User: What is the target, and where does the binder sit?

Target: MTEPEIEIFHQMLLRCDDIAGKLDYFDVDESLWQHSPYIRDSFLISVSQIGELVSKISPETCRRYFPDIEWQQIRGMRNIIVHVYANVDYDIVWDVVNEEAPKLKQTLLKNDDIRREYESTLVVEEDIEEDILGYFGALDPIVGDGADGRIPQDGNRP

Starting binder: MSEELKEAFIETQSSFLDAKYELRKAAKKNGKNSEEVKEALKELDKAFKAFKKAFKKLLKEEEE

Computed backbone of the complex, before any changes:
């Protein structure tokens, strides 16, 4: 796996983190999702960007290192940006946001090169606002299942 | 006016994600305790505050 491909996977992980962070920090549940088109659109951009990033990785790399990922589905998400007929199925996007993005992150981090890049660049700083620490806490460390993704309260300063 | 709020939010989301990536790049290149990381953290904090404010405006618009 080349260094540029590792960087693309790293950027995909950051989009997965954005999705999980917005869900948890802003308490976005299925009710808010169903009744809030602007909220749905905010997640759609992150999902579409994952699809664009996949297009920059060779199909050989995808098959060799991640044969169990449904890359055709992920690649298809990039067409949302084009919106030729604006026919987005938001029930599918909801499943991607809540289930497929966490699974994608978990699967990518099983690769040692990707995981080392992601973990070695992790930065936590006590001088930033507590709200952003809560956001990072929901995303870091590696989120396994997402079902227990409460915001940590360890950012409290005396 | 709601289209303008959505466009502003998308812009702050992009800036926040860019700032997150720039922070990680600075940590890799210069070390986690470098002045470059400290500057990147300031930019991240600024971008997050803008993103949080824009997201709360979207939630308020949905209530009305």
């Amino acid at each position: 796996m080349t260094e540029p491909e590792i960087e693309i996977f790293h950027q995909m992980l950051l989009r997965c983190d954005d999705i999980a962070g917005k869900l948890d920090y802003f308490d976005v549940d299925e009710s808010l999702w169903q009744h809030s088109p602007y909220i749905r659109d905010s997640f759609l951009i992150s999902v579409s960007q994952i699809g664009e990033l996949v297009s920059k990785i060779s199909p050989e790399t995808c098959r060799r290192y991640f044969p169990d990922i449904e890359w055709q589905q992920i690649r298809g998400m990039r067409n949302i940006i084009v919106h030729v007929y604006a026919n987005v199925d938001y029930d599918i996007v909801w499943d991607v946001v809540n289930e497929e993005a966490p699974k994608l992150k978990q699967t990518l981090l099983k690769n040692d090169d990707i995981r080392r890049e992601y973990e070695s660049t992790l930065v936590v700083e006590e001088d930033i606002e507590e709200d952003i620490l809560g956001y990072f806490g929901a995303l870091d460390p590696i989120v396994g299942d997402g079902a227990d993704g409460r915001i940590p309260q360890d950012g409290n300063r005396p | 006016m709601s289209e303008e709020l959505k466009e502003a939010f998308i812009e702050t989301q992009s800036s926040f994600l860019d700032a997150k990536y720039e922070l990680r790049k600075a940590a890799k290149k210069n070390g986690k305790n470098s002045e470059e990381v400290k500057e990147a953290l300031k930019e991240l904090d600024k971008a997050f505050k803008a993103f949080k404010k824009a997201f709360k405006k979207l939630l308020k618009e949905e209530e009305e």

Reply: The target is a DUF86 domain-containing protein from unclassified Collinsella. The site is mostly helical, mixing charged and hydrophobic side chains, and the 64-residue minibinder lays two helices across it. All structures and outcomes here are computed predictions, not measurements.

User: Does the replacement L41R enhance binding?

Reply: Yes, it is predicted to. On the binder's second helix, leucine rests against target V123 and I128. Arginine keeps I128, reaches target D127 and hydrogen-bonds to the backbone of E126, so a positive charge may suit this acidic stretch. This candidate becomes the incumbent, the design on which further replacements are made.

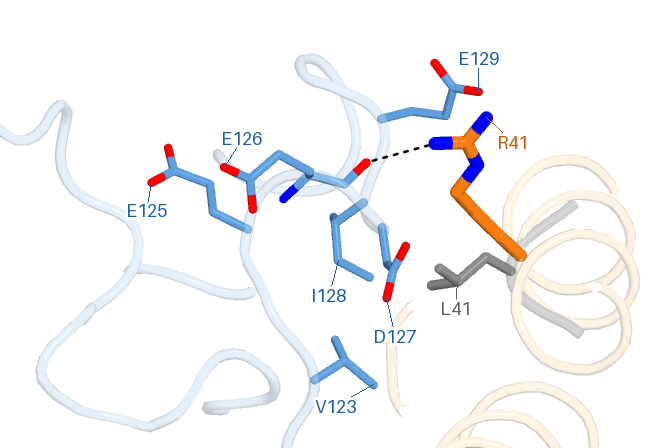
L41R near target V123, E126, D127 and I128, with the old side chain gray, the new one orange and target residues blue. Each close-up shows one of several predicted models, with close polar atoms joined by dashes; the description keeps to bonds found in a majority of the models.

User: Suppose Y21W/R41L were present. Would the binder be poorer?

Reply: No, it is predicted to be better, and becomes the incumbent. On the first helix, tryptophan keeps tyrosine's contacts with target H10, Q11 and L14 and adds E7. Binder position 41 returns to leucine and its earlier contacts. Only Y21W now differs from the start, so it earns the credit, probably because its larger ring covers more surface.

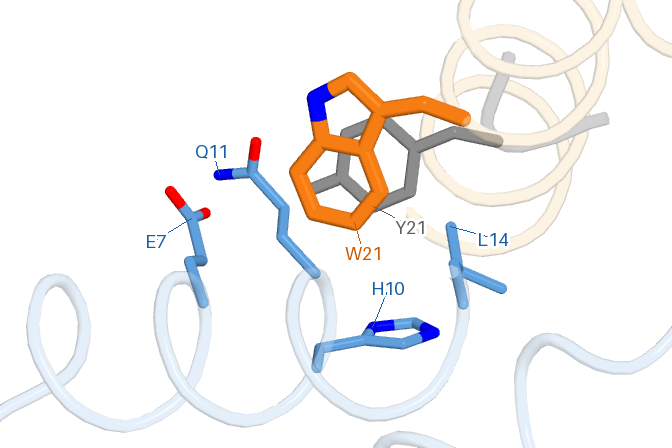
Y21W beside target E7, H10, Q11 and L14.

User: Does Q13E/L17M/L59V weaken or strengthen the grip?

Reply: It strengthens the predicted grip, and all three carry forward. Binder E13 turns a hydrogen bond with target K22 into a salt bridge and bonds to S42 and S46, despite the like charge of nearby D18. Binder M17 adds target L14 to R15 and D18, while binder V59 keeps target I39 but loses L32. Their contributions cannot be separated.

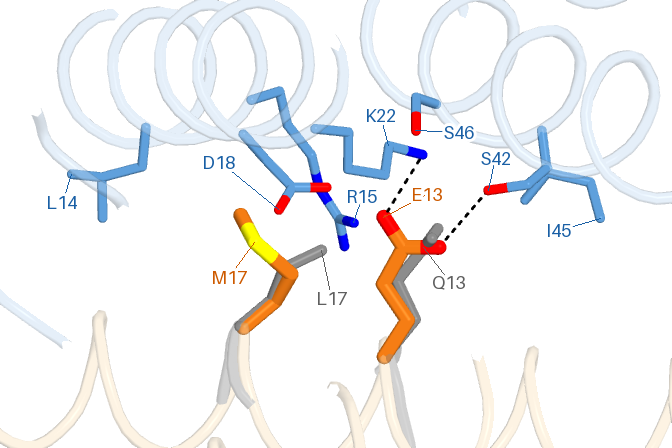
Q13E/L17M among target L14, R15, D18, K22, S42 and S46.

User: Give a verdict on L44M/D45I/V59Y: tighter, looser or the same?

Reply: About the same in the prediction, so the incumbent stays. Methionine reaches target F136, isoleucine removes a negative charge near target E129, and tyrosine trades target I39 for L32. Binder L41 loses target V123, so gains and losses may cancel.

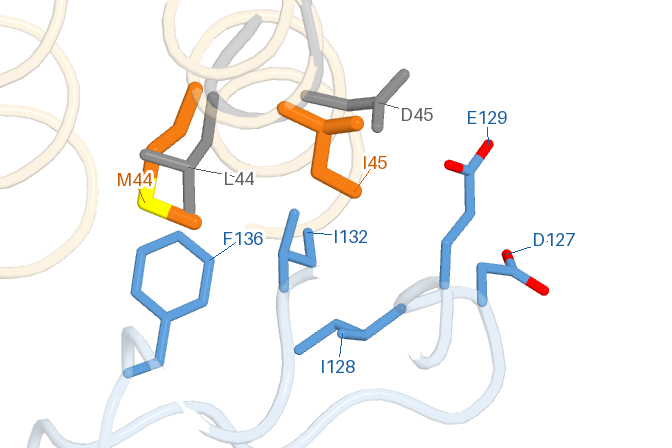
L44M/D45I near target E129, I132 and F136.

User: Does E13Q/F48Y enhance binding?

Reply: No, predicted binding falls sharply, and neither is kept. Glutamine loses the salt bridge to target K22 and the hydrogen bond to S42. Tyrosine bonds to target D131 but gives up phenylalanine's contacts with target Y25 and Y135. Either the lost charge pair or the lost aromatic packing could be responsible.

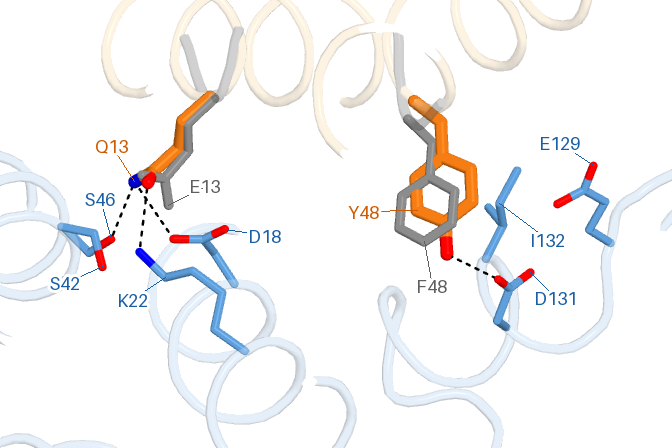
E13Q/F48Y with target K22, S42, S46, D131 and I132.

User: Would S2K/K20Q/D45K make a poorer binder?

Reply: No, it is expected to be about as good, and the incumbent stands. Binder position 2 still touches target Y38 but loses its hydrogen bond. Glutamine gives up lysine's bond to the backbone of target L14 and only grazes F136. Binder K45 may compensate by removing a like charge near target E129 and bonding to the backbone of D127.

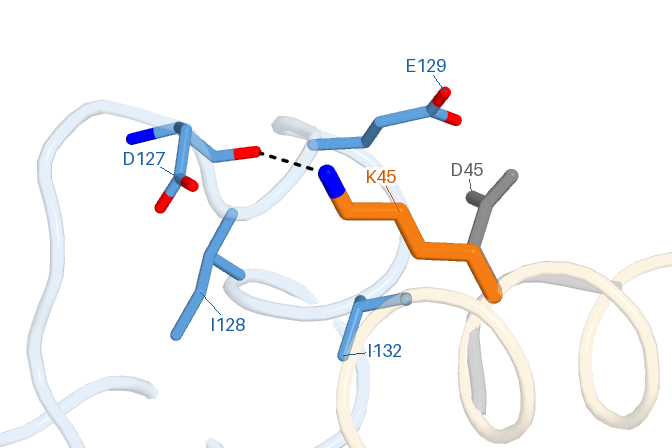
D45K beside target D127, E129 and I132.

User: Is the grip weaker or stronger with R24H/V59W?

Reply: Far weaker, as modelled, so both are dropped. In the incumbent, binder R24 hydrogen-bonds to target H10, T121 and the backbone of Y118, and lies against L14 and L122. The candidate cannot be placed reliably, so its contacts are unknown. Histidine is plausibly too short for that network, though bulky tryptophan near target I39 may contribute.

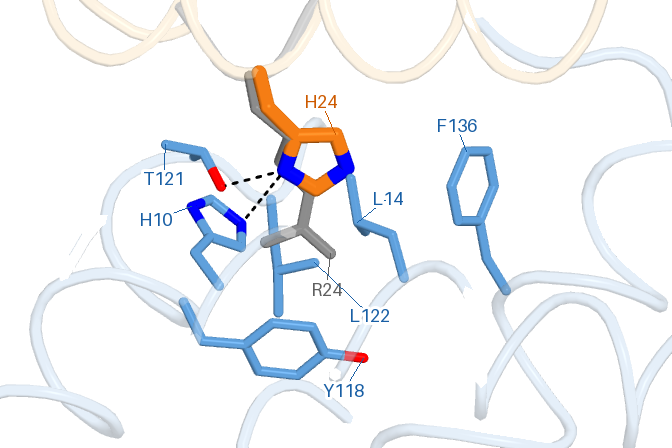
R24H among target H10, L14, Y118, T121 and L122.

User: What is the verdict on S2K/K20F/D45K?

Reply: Much looser predicted binding, leaving the incumbent in place. This differs from the roughly neutral S2K/K20Q/D45K only at binder position 20, which implicates phenylalanine. No dependable bound structure emerges, but a rigid ring may fit poorly near target L14 and F136, where flexible, polar lysine and glutamine are accommodated.

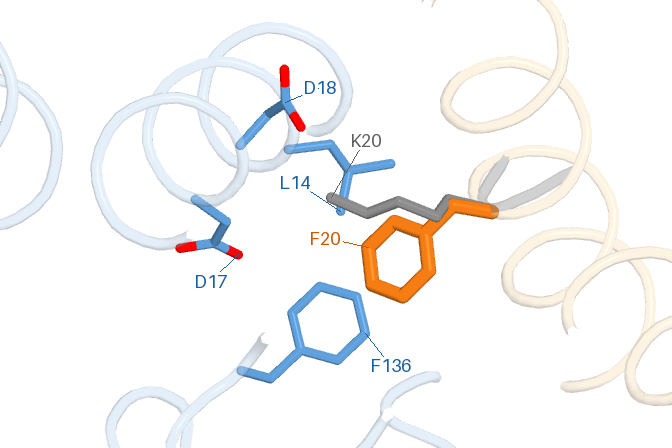
K20F, laid onto the earlier design's pose, near target L14, D17, D18 and F136.

User: Does S2Y/D45H/E62T improve binding?

Reply: No, predicted binding is essentially unaltered, and none is adopted. Tyrosine hydrogen-bonds to target D41, histidine to the backbone of target E129, and threonine keeps glutamate's bond to target S36 while trading Y38 for L32 and H35. Binder K6 loses its salt bridge to target D41, perhaps offsetting the additions.

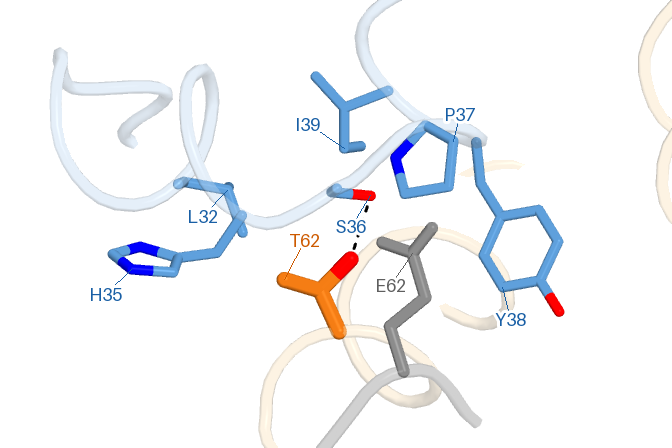
E62T beside target L32, H35, S36 and Y38.

User: Suppose E13Y/K49N were present. Would binding be poorer?

Reply: Yes, it is computed to be far poorer, so the incumbent remains. Tyrosine hydrogen-bonds to target D18 and S46 but forfeits the salt bridge to K22. Asparagine loses another salt bridge, to target E129, and the binder shifts. This again suggests that binder E13 matters, without isolating it.

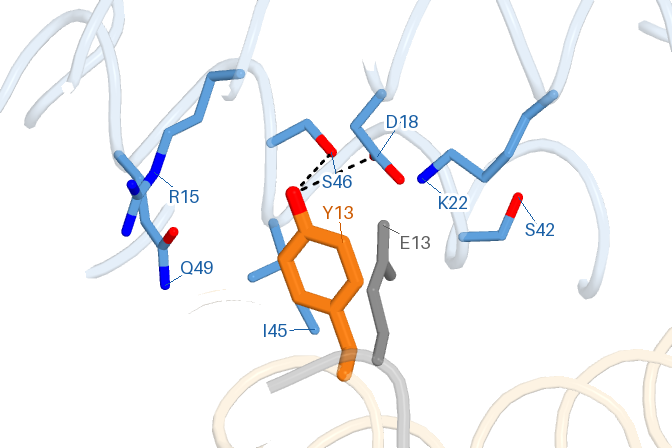
E13Y among target D18, K22, I45 and S46.

User: Does K6F/L44F weaken or strengthen the grip?

Reply: It strengthens the modelled grip, making a new incumbent. Binder F6 gives up the salt bridge to target D41 but spreads across Y38, D41, S42 and I45. Binder F44 meets target I132 and F136, where leucine only brushed I132. Broader packing at the two sites probably outweighs the lost charge pair.

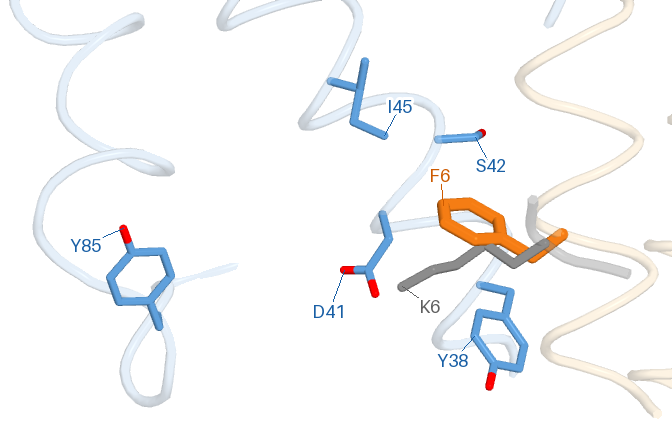
K6F beside target Y38, D41, S42 and I45.

User: Tighter, looser or the same with F16Y/K60E/E63R?

Reply: Tighter, by prediction, and all three join the incumbent. Near the binder's end, glutamate at 63 scarcely reached target L32. Arginine lies against it and hydrogen-bonds to the backbone of target F26 and D27. Binder Y16 loses the contact with target Y135, and binder position 60 has no lasting contact either way. Arginine is the likeliest contributor, but the binder also shifts, leaving the credit uncertain.

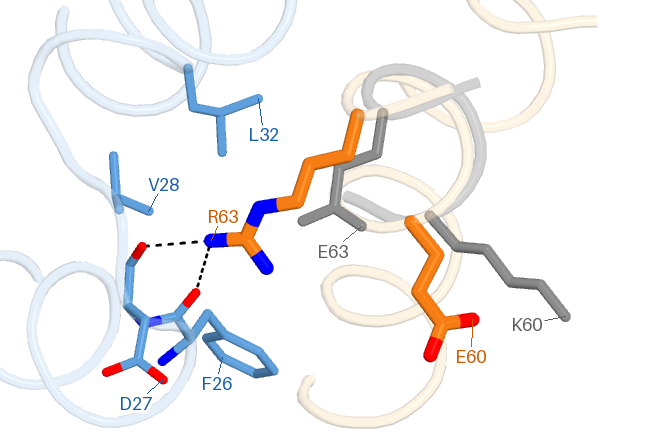
K60E/E63R with target F26, D27, V28 and L32, the old binder laid onto the new pose.

User: Does F55Y/L58Q enhance binding?

Reply: No, it greatly reduces predicted binding and is set aside. Tyrosine keeps contact with target K22, F26 and I39 and adds a hydrogen bond to S42. Glutamine leaves target I39 for Y38, and the binder moves. Burying polar groups on this largely hydrophobic patch may cost more than the new bond repays.

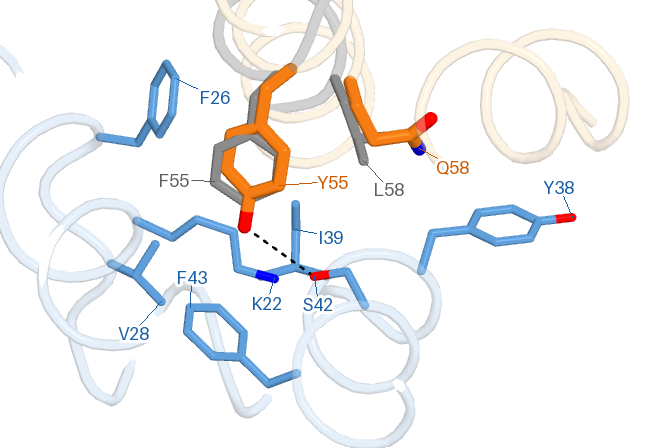
F55Y/L58Q among target K22, F26, Y38, I39 and S42.

User: Would the binder be poorer with K52E/K57R/R63H?

Reply: Yes, it is predicted to be poorer, and the incumbent holds. Glutamate gains a hydrogen bond to target Y25 but loses P158, while binder position 57 still makes no stable contact. Histidine bonds to target S36 instead of the F26 and D27 backbone, and binder E62 loses its bonds to target H35 and S36 as the pose shifts. Disrupting these anchors may explain the decline.

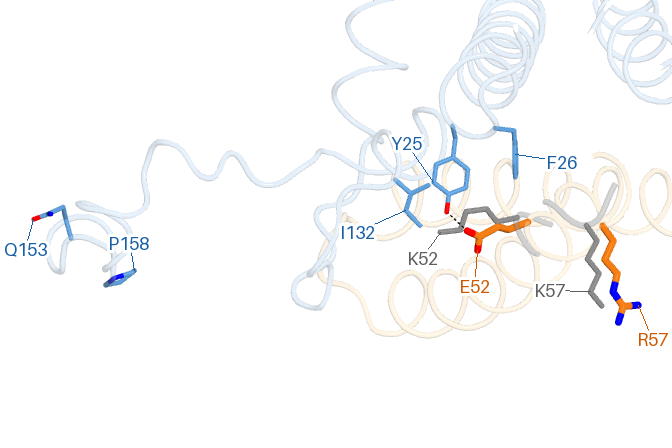
K52E/K57R with target Y25, F26 and P158.

User: Does Y16H weaken or strengthen the grip?

Reply: Neither, the predicted grip is essentially unchanged, so tyrosine stays. The binder shifts, but both rings merely skim target D18, suggesting that this position contributes little here.

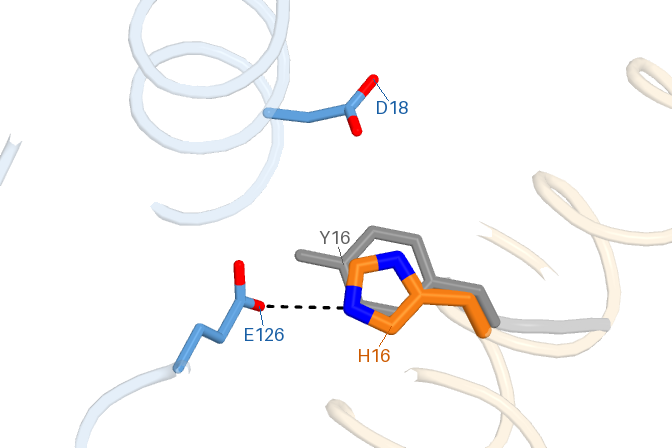
Y16H near target D18 and E126.

User: What is the verdict on K53Y/R63I?

Reply: Looser, as computed, so neither carries forward. Binder position 53 has no persistent contact before or after. Isoleucine's side chain cannot hydrogen-bond to the backbone of target F26 and D27, and hardly reaches L32. That loss is the likely cause, although the binder also moves.

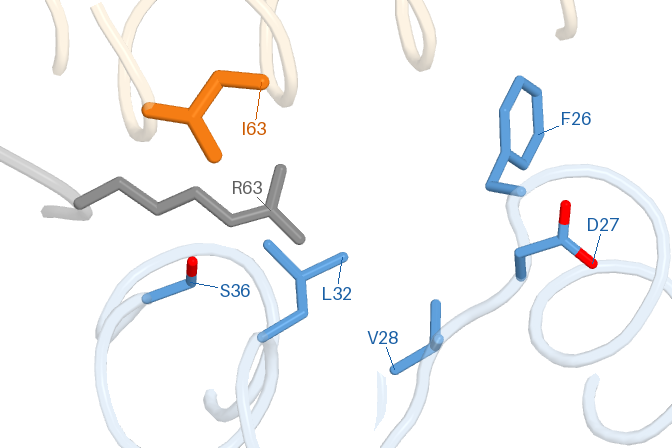
R63I beside target F26, D27 and L32.

User: Which design is best overall?

Reply: The incumbent carrying K6F/Q13E/F16Y/L17M/Y21W/L44F/L59V/K60E/E63R. It is predicted to bind far better than the start, with a confidently modelled interface.

Final binder: MSEELFEAFIETESSYMDAKWELRKAAKKNGKNSEEVKEALKEFDKAFKAFKKAFKKLVEEERE

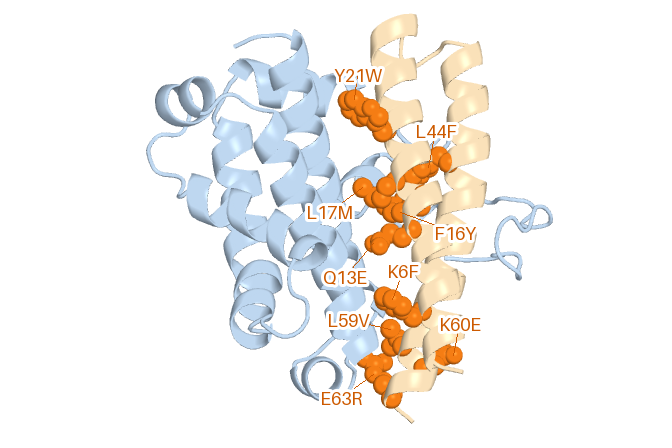
The final complex, with the target pale blue, the binder pale orange and side chains that differ from the start as orange spheres.

User: What does this target want from a binder?

Reply: On the first helix, the predictions favor phenylalanine at 6 against target Y38 and S42, glutamate at 13 paired with target K22, methionine at 17 over target L14, and tryptophan at 21 across target E7, H10 and Q11. Binder R24 supplies hydrogen bonds to target H10, Y118 and T121, and binder K28, never varied, pairs with target E3, E7 and E117.

On the second helix, they favor hydrophobic side chains at 55 and 58 on the patch around target F26 and I39, a hydrogen-bonding residue at 62 for target S36, and arginine at 63 reaching the backbone of target F26 and D27.

They disfavor phenylalanine at binder position 20, and candidates that add polarity at 55 and 58 or remove binder E13, R24 or R63. Most replacements come in groups, so these preferences are largely inferences.